# Designing a minibinder against a HigA2-like protein

The target was a HigA2-like helix-turn-helix domain-containing protein from Bdellovibrionales.

Target sequence: MRKNTKYSSITAHNSEEIAVALGIASEVDRAFIKYKVKLSSMAVRAISNSNLTVKEIVVKSGVARSKVSAIKNGALAGISCDLFIKVITATGAKLSFKMAA

Starting binder: EKYSLKQIIFLVLIIKFEQISMFKSPKEAVKEMEKTFDNAEKLLKENGESEETIKEFREFRKDFIKKFKEGKIPYKGIIDKAFATLFYQ

Predicted complex (target, then binder):
């Protein structure tokens, strides 16, 4: 009987400490991991909220069907960040970016 | 949205192994890969992941190291394929 630890539910917020535990020292690499997780989360939500089919997203985004399907299912490592942005935009969701000090 | 530990581990593995393969001798690269795999397996066990998940990770690990030693790793495609098998189910 094993109990879940603090890693049972992972978001962009806590992904950085996991990267550290796995030996990622670079702040840039840790930030990239965080942003990729965030983009993926936004894409999954945008697809879910859109009521669009995978086919419709493919047509609107120009992103390959296999990639759109993977994004819908929460894929992370095999998806470049530009594909997340294209898919989010194709759903009609509006991305905005803000730089913290 | 919430992500599994497996998904984060594989994203981290891709990043780390890209860097290792560029800057380490083959022997040193294998040593660093094994250390990273050990840390990842430990985290999976501590997080209470299923025995099936840990077994799949070990099979991925064994295949990856074998292919890397043989010089057969297409640097990105093998990780993407293994990720699809393990995490897209």
């Amino acid at each position: 009987m094993r109990k879940n630890t603090k890693y049972s539910s992972i978001t962009a917020h806590n992904s950085e400490e996991i990267a550290v535990a796995l030996g990622i020292a670079s702040e840039v690499d840790r930030a990239f991991i965080k942003y990729k997780v965030k983009l993926s989360s936004m894409a999954v939500r945008a697809i879910s909220n859109s009521n669009l089919t995978v086919k419709e997203i493919v047509v609107k985004s120009g992103v390959a069907r296999s990639k759109v399907s993977a994004i819908k299912n929460g894929a992370l490592a095999g998806i470049s960040c530009d594909l997340f942005i294209k898919v989010i935009t194709a759903t009609g969701a509006k991305l905005s970016f803000k730089m913290a000090a | 949205e919430k992500y599994s530990l497996k998904q984060i581990i594989f994203l981290v593995l891709i990043i780390k192994f890209e860097q290792i393969s560029m800057f380490k001798s083959p022997k040193e690269a294998v040593k660093e890969m094994e250390k990273t795999f050990d840390n990842a397996e430990k985290l999976l066990k501590e997080n209470g992941e299923s025995e099936e998940t840990i077994k799949e990770f070990r099979e991925f690990r064994k295949d990856f190291i074998k292919k890397f030693k043989e010089g057969k790793i297409p640097y990105k495609g093998i990780i993407d394929k293994a990720f699809a098998t393990l995490f897209y189910q």

All structures and binding changes described here were predicted by computer, and none was measured experimentally.

## 1. Position 43

Asparagine in place of Leu43, in the binder's second helix, made predicted binding far weaker. The leucine had rested against target Leu22, and the mutant could not be placed reliably on the target. A shorter, polar side chain was probably a poor partner for that hydrophobic surface.

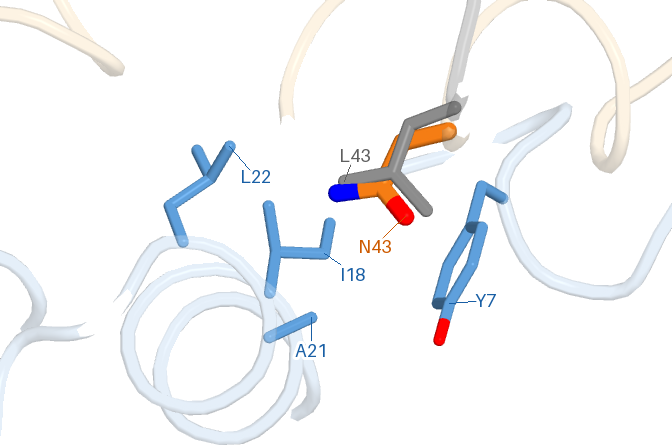
Asparagine (orange) in place of Leu43 (gray), overlaid on the earlier pose, near target Tyr7, Ile18, Ala21 and Leu22 (blue). The close-ups each come from a single predicted structure, whose polar contacts are dashed; the description keeps to bonds found in a majority of the models.

## 2. Positions 3 and 40

With histidine in place of Tyr3 and threonine in place of Ala40, the candidate ranked far worse. Tyr3, in the binder's opening loop, had hydrogen-bonded to target Ile10, Ser40 and Ser41 and lain against Val37 and Leu76. Binder Ala40, in the second helix, had only grazed target Leu22. No dependable complex emerged, and the loss could not be assigned to either mutation.

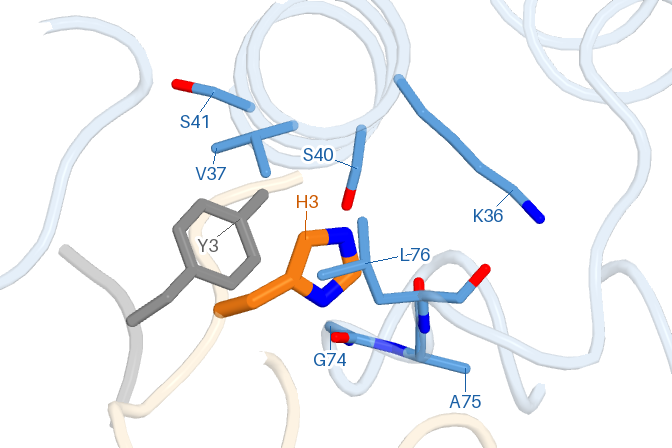
Histidine in place of Tyr3, overlaid on the earlier pose, near target Val37, Ser40, Ser41 and Leu76.

## 3. Positions 3 and 43

Phenylalanine in place of Tyr3, together with tryptophan in place of Leu43, came out far behind in the prediction. The binding pose was again uncertain. Phenylalanine lacked the hydroxyl that could bond to the target's serines, and tryptophan may have crowded target Leu22.

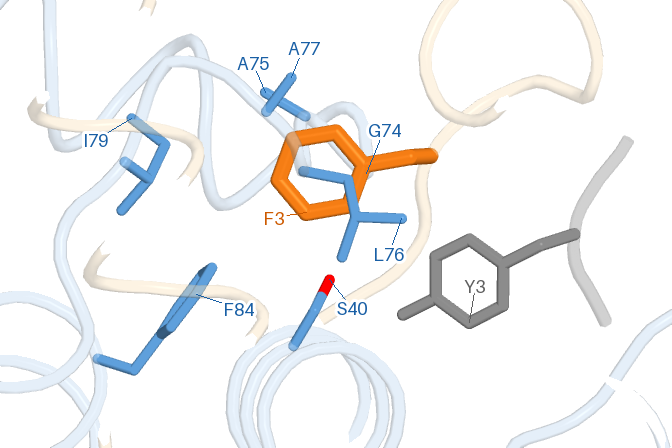
Phenylalanine in place of Tyr3, overlaid on the earlier pose, near target Ser40, Gly74 and Leu76.

## 4. Position 16

Predicted affinity was far lower with leucine in place of Lys16, in the binder's first helix. The lysine had lain along target Ile24 and hydrogen-bonded to the backbone of Gly23. The mutant had no trustworthy pose, suggesting that this site suited a long side chain with a polar tip.

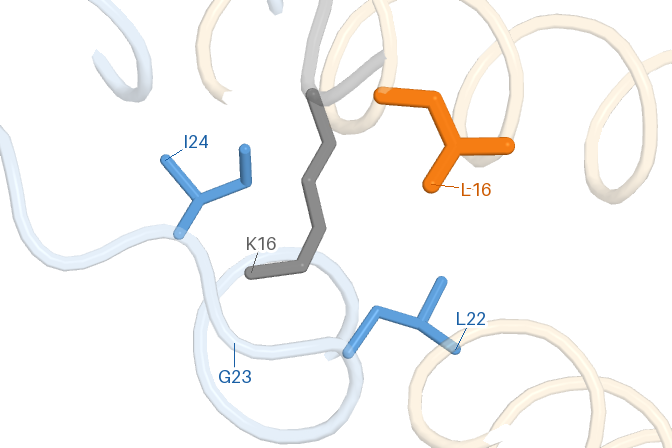
Leucine in place of Lys16, overlaid on the earlier pose, near target Leu22, Gly23 and Ile24.

## 5. Position 43

Proline in place of Leu43 ranked far worse. No reliable complex formed in the model. Besides shortening the side chain that had met target Leu22, proline may have distorted the binder's second helix.

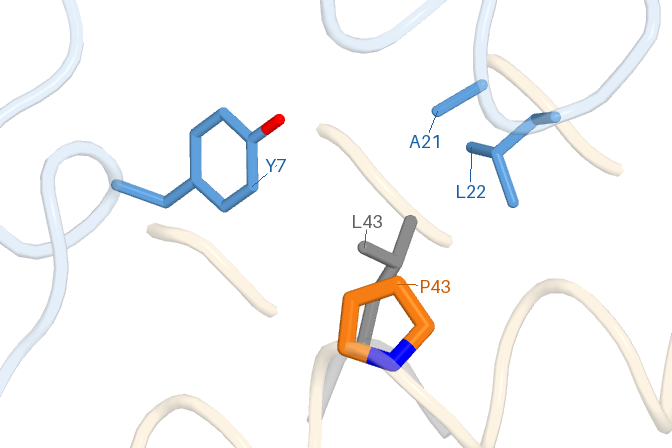
Proline in place of Leu43, overlaid on the earlier pose, near target Tyr7, Ala21 and Leu22.

## 6. Positions 3 and 15

Histidine in place of Tyr3, paired with valine in place of Ile15, gave stronger predicted binding and became the best design so far. His3 kept the hydrogen bond to target Ser40 and touched Gly74, though it no longer packed against Ile10 or Val37. In the first helix, Val15 retained the isoleucine's contacts with target Asp29, Phe32 and Ile33 and added Ile24.

Binder Gln7 also gained a hydrogen bond to the backbone of target Asn73, so the smaller side chains may have let the helix settle differently. Neither mutation was tested alone, but histidine's tolerance here cast suspicion on the threonine in candidate 2.

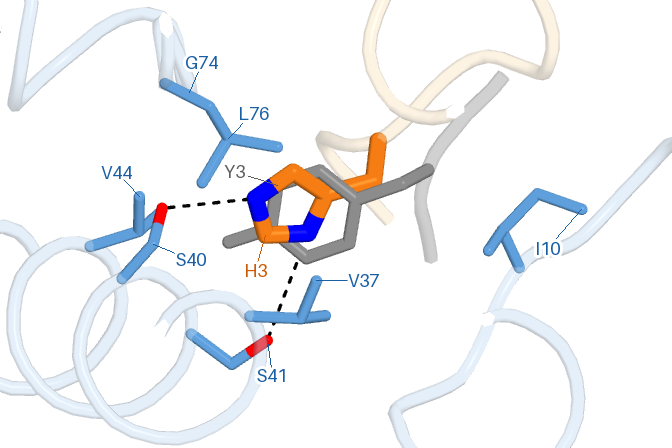
Histidine in place of Tyr3, near target Ser40, Ser41, Gly74 and Leu76.

## 7. Positions 1 and 15

Tyrosine in place of Glu1 and proline in place of Val15 lowered predicted affinity. Whereas the terminal glutamate had only brushed target Ile10, Tyr1 reached Ser41, Val44, Asn73 and Gly74. Pro15, however, lost most of the valine's packing, and binder Gln7 and Gln19 lost their hydrogen bonds to target Asn73 and Asp29. Disruption of the helix plausibly outweighed the gains at the terminus.

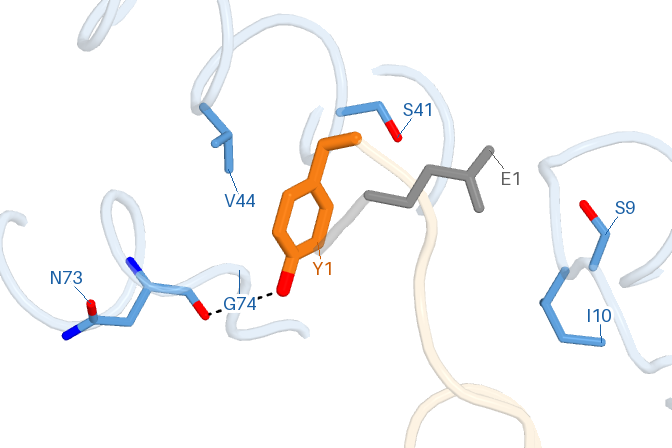
Tyrosine in place of Glu1, near target Ser41, Val44, Asn73 and Gly74.

## 8. Positions 1 and 80

The candidate with arginine in place of Glu1 and asparagine in place of Asp80 ranked worse than the best design so far. Arg1 touched target Val44, while Asn80, in the binder's fourth helix, preserved the aspartate's hydrogen bond to the backbone of target Gly78. Binder Gln7 lost its bond to target Asn73, but the contacts otherwise explained little.

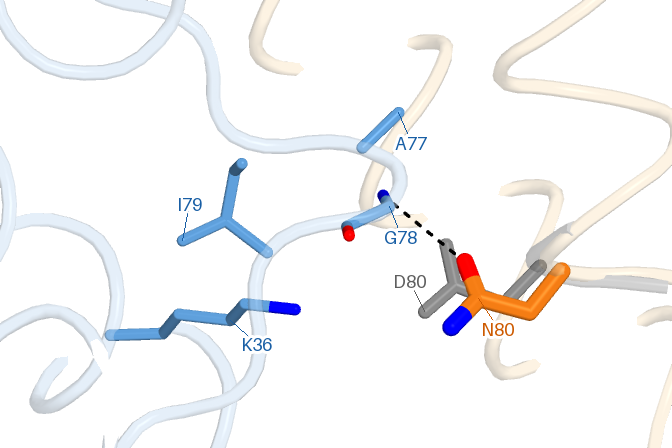
Asparagine in place of Asp80, near target Lys36, Ala77 and Gly78.

## 9. Positions 40 and 80

Predicted binding was weaker with serine in place of Ala40 and tryptophan in place of Asp80. Serine, like alanine, scarcely reached target Leu22, and tryptophan leaned on target Gly78 without the former hydrogen bond. Binder Gln7, Val15 and Lys16 lost contacts with target Asn73, Ile24 and Gly23, respectively, hinting at a less snug first helix.

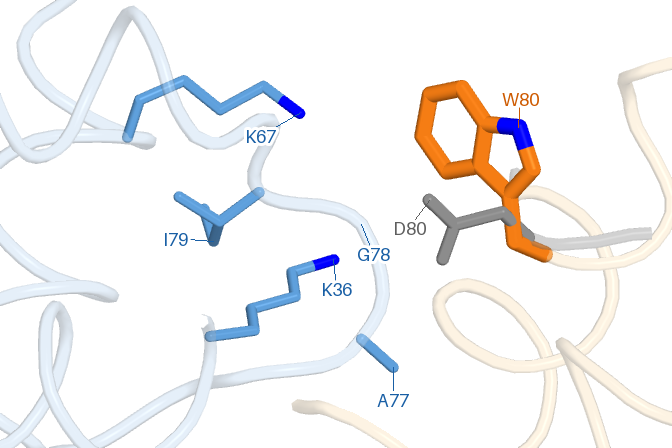
Tryptophan in place of Asp80, near target Lys36, Gly78 and Ile79.

## 10. Positions 3 and 80

Phenylalanine in place of His3, combined with glutamate in place of Asp80, fell far behind in the prediction. Phe3 regained packing against target Ile10 and Val37 but could not hydrogen-bond to Ser40. Glu80 exchanged the bond to target Gly78 for a salt bridge with Lys36, and binder Gln7 again lost target Asn73. Both phenylalanine candidates had fared poorly, suggesting that position 3 needed a polar group, although each carried a second mutation.

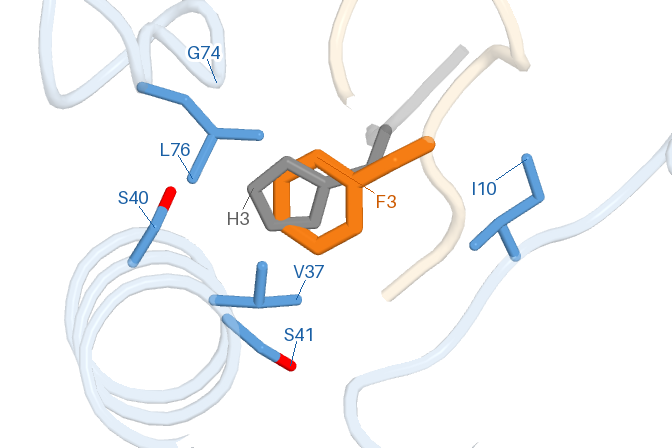
Phenylalanine in place of His3, near target Ile10, Val37, Ser40 and Ser41.

## 11. Position 87

Leucine in place of Phe87, in the fourth helix, raised predicted affinity and was carried forward. The phenylalanine had made no consistent contact with the target, and the leucine only skimmed its Ala77. The benefit was therefore probably indirect: binder Leu5 and Ala40 now packed against target Ile10 and Leu22, respectively.

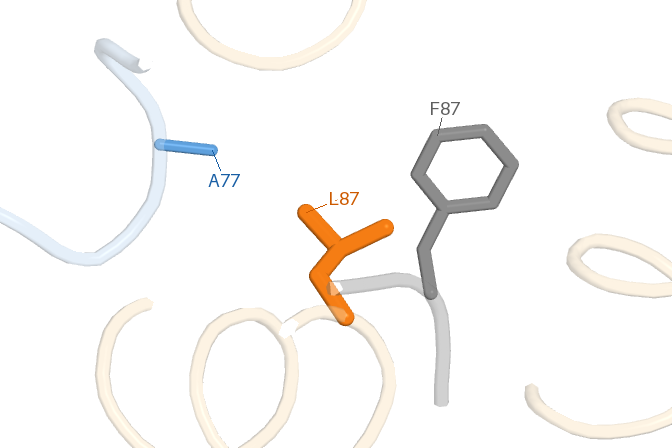
Leucine in place of Phe87, near target Ala77.

## 12. Positions 14 and 19

With glutamate in place of Ile14 and arginine in place of Gln19, the candidate came out ahead in the prediction and became the best design so far. Ile14 had simply touched target Ala77. Glu14 kept that contact while adding a salt bridge to target Lys36 and a hydrogen bond to the backbone of Gly78. Arg19 formed a salt bridge with target Asp29, where the glutamine had by then lacked a stable partner.

Binder Lys16 also shifted its backbone partner from target Gly23 to Leu22. Matching the target's charges along the first helix likely helped, though the two mutations' shares were not separated.

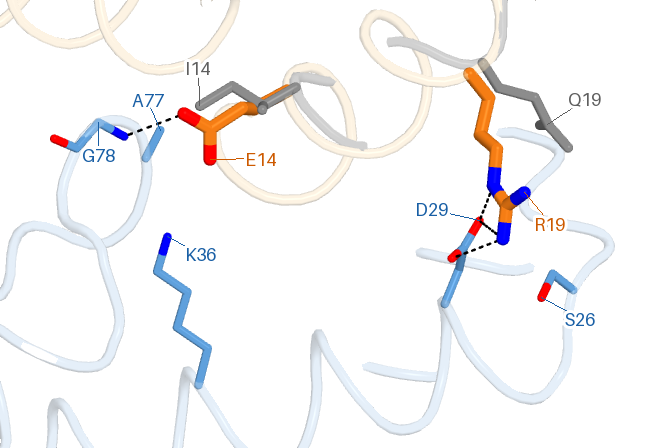
Glutamate in place of Ile14 and arginine in place of Gln19, near target Asp29, Lys36, Ala77 and Gly78.

## 13. Position 9

Tryptophan in place of Ile9, in the first helix, ranked worse. It kept the contact with target Leu22 and added Ile18, but the binder's opening loop lost contacts with target Ser9, Ile10 and Ser41. The large ring may have fitted awkwardly despite touching more of the target.

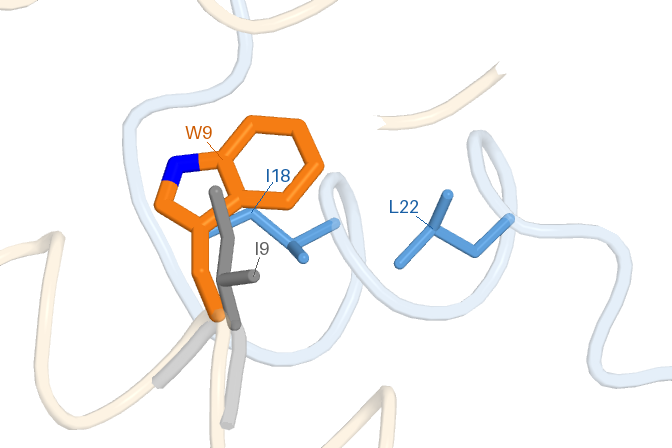
Tryptophan in place of Ile9, near target Ile18 and Leu22.

## 14. Positions 16 and 80

Arginine in place of Lys16 and histidine in place of Asp80 left predicted affinity about the same, and neither was kept. Arg16 still lay along target Ile24 but lost the bond to Leu22. His80 hydrogen-bonded to target Gly78, which the aspartate now hardly reached, and touched Ile79 and Ser80. Given leucine's earlier result, length and charge at position 16 may have mattered more than one particular hydrogen bond.

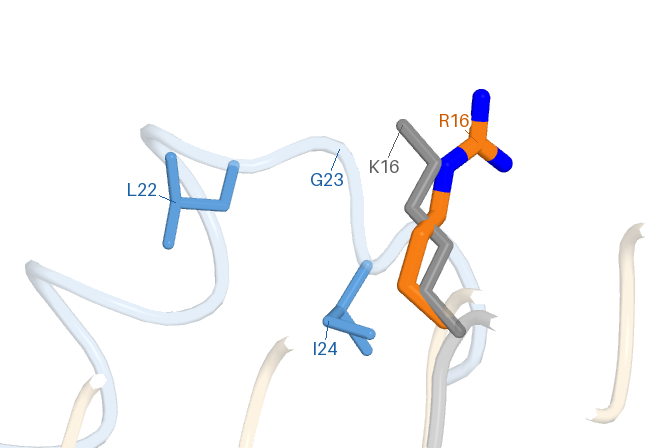
Arginine in place of Lys16, near target Leu22, Gly23 and Ile24.

## 15. Position 5

Methionine in place of Leu5, in the first helix, ranked about level and was not adopted. It kept target Ile18 and traded Ile10 for His13, so either hydrophobic side chain seemed to serve. The opening loop lost the same contacts as in candidate 13, so their loss alone could not account for that result.

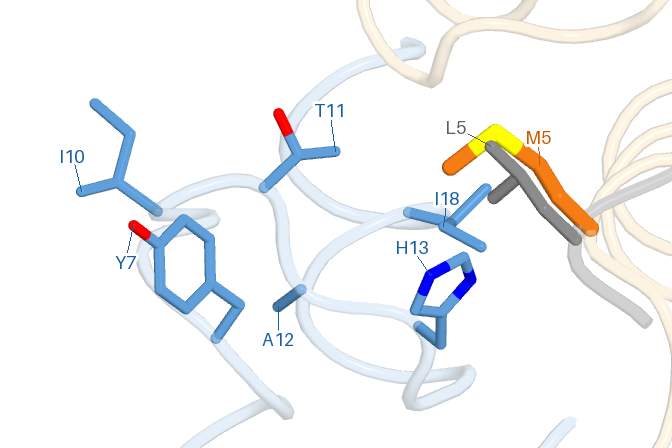
Methionine in place of Leu5, near target Ile10, His13 and Ile18.

## 16. Positions 2 and 21

Predicted binding was essentially unchanged with glutamate in place of Lys2 and isoleucine in place of Ser21, and both were set aside. In the opening loop, Glu2 kept the contact with target Ser9 and added a hydrogen bond, to no evident benefit. Position 21, in the first helix, had no lasting target contact with either residue.

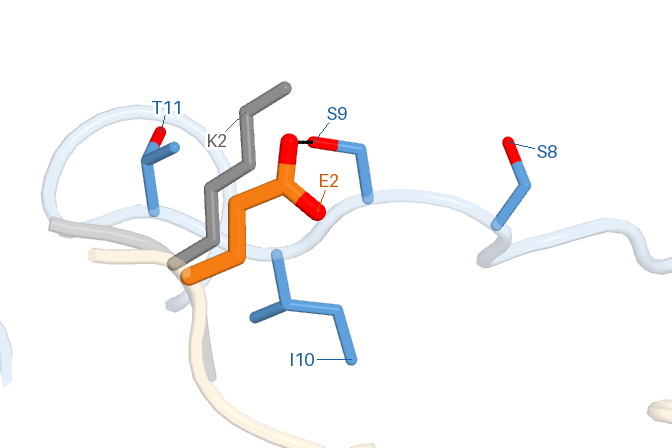
Glutamate in place of Lys2, near target Ser8, Ser9 and Ile10.

## 17. Positions 22 and 80

Glutamate in place of Met22, with histidine in place of Asp80, roughly tied the best design so far and was not retained. Neither residue at position 22, in the first helix, engaged the target consistently. His80 again met target Gly78, Ile79 and Ser80, while contacts near the binder's N-terminus were reshuffled without a net gain.

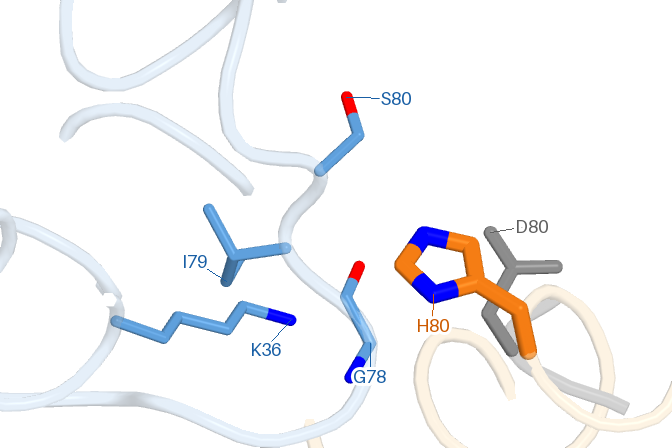
Histidine in place of Asp80, near target Gly78, Ile79 and Ser80.

## The final design

Candidate 12 was the best overall, with His3, Glu14, Val15, Arg19 and Leu87. It ranked far better than the starting binder, and its interface was predicted with confidence.

Final sequence: EKHSLKQIIFLVLEVKFERISMFKSPKEAVKEMEKTFDNAEKLLKENGESEETIKEFREFRKDFIKKFKEGKIPYKGIIDKAFATLLYQ

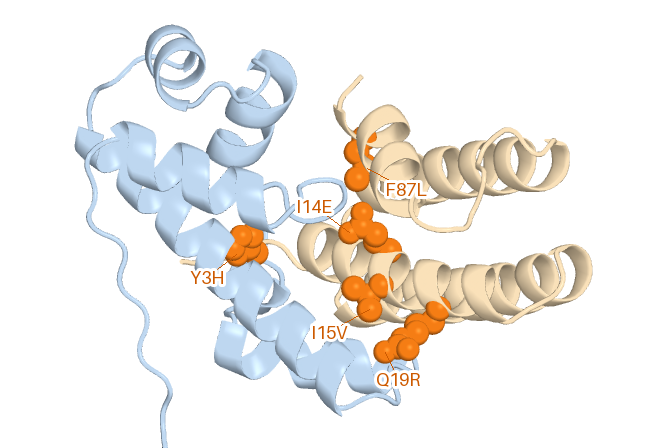
The final complex, with the target pale blue, the binder pale orange and the mutated side chains as orange spheres.

The predictions favored a first helix with a hydrophobic face: binder Leu5, Ile8, Ile9, Leu11, Val12 and Val15 covered a patch including target Ile10, Ile18, Leu22, Ile24, Phe32, Ile33 and Leu76. Binder Ala40 and Leu43 also met target Leu22, while Phe83 and Tyr88 lay against the target loop around Ala77.

Around this core, they favored a hydrogen-bonding ring at binder position 3 for target Ser40, glutamine at 7 for the Asn73 and Gly74 backbone, and a long basic side chain at 16 beside target Ile24. An acidic residue at 14 and a basic one at 19 complemented target Lys36 and Asp29, and leucine was preferred to phenylalanine at 87.

The predictions argued against asparagine or proline at 43, leucine at 16 and tryptophan at 9. On the weaker evidence of paired mutations, they also disfavored phenylalanine at 3, proline at 15 and replacing Ala40. Extra contacts at positions 1, 2 and 80 brought no predicted gain in the combinations tried.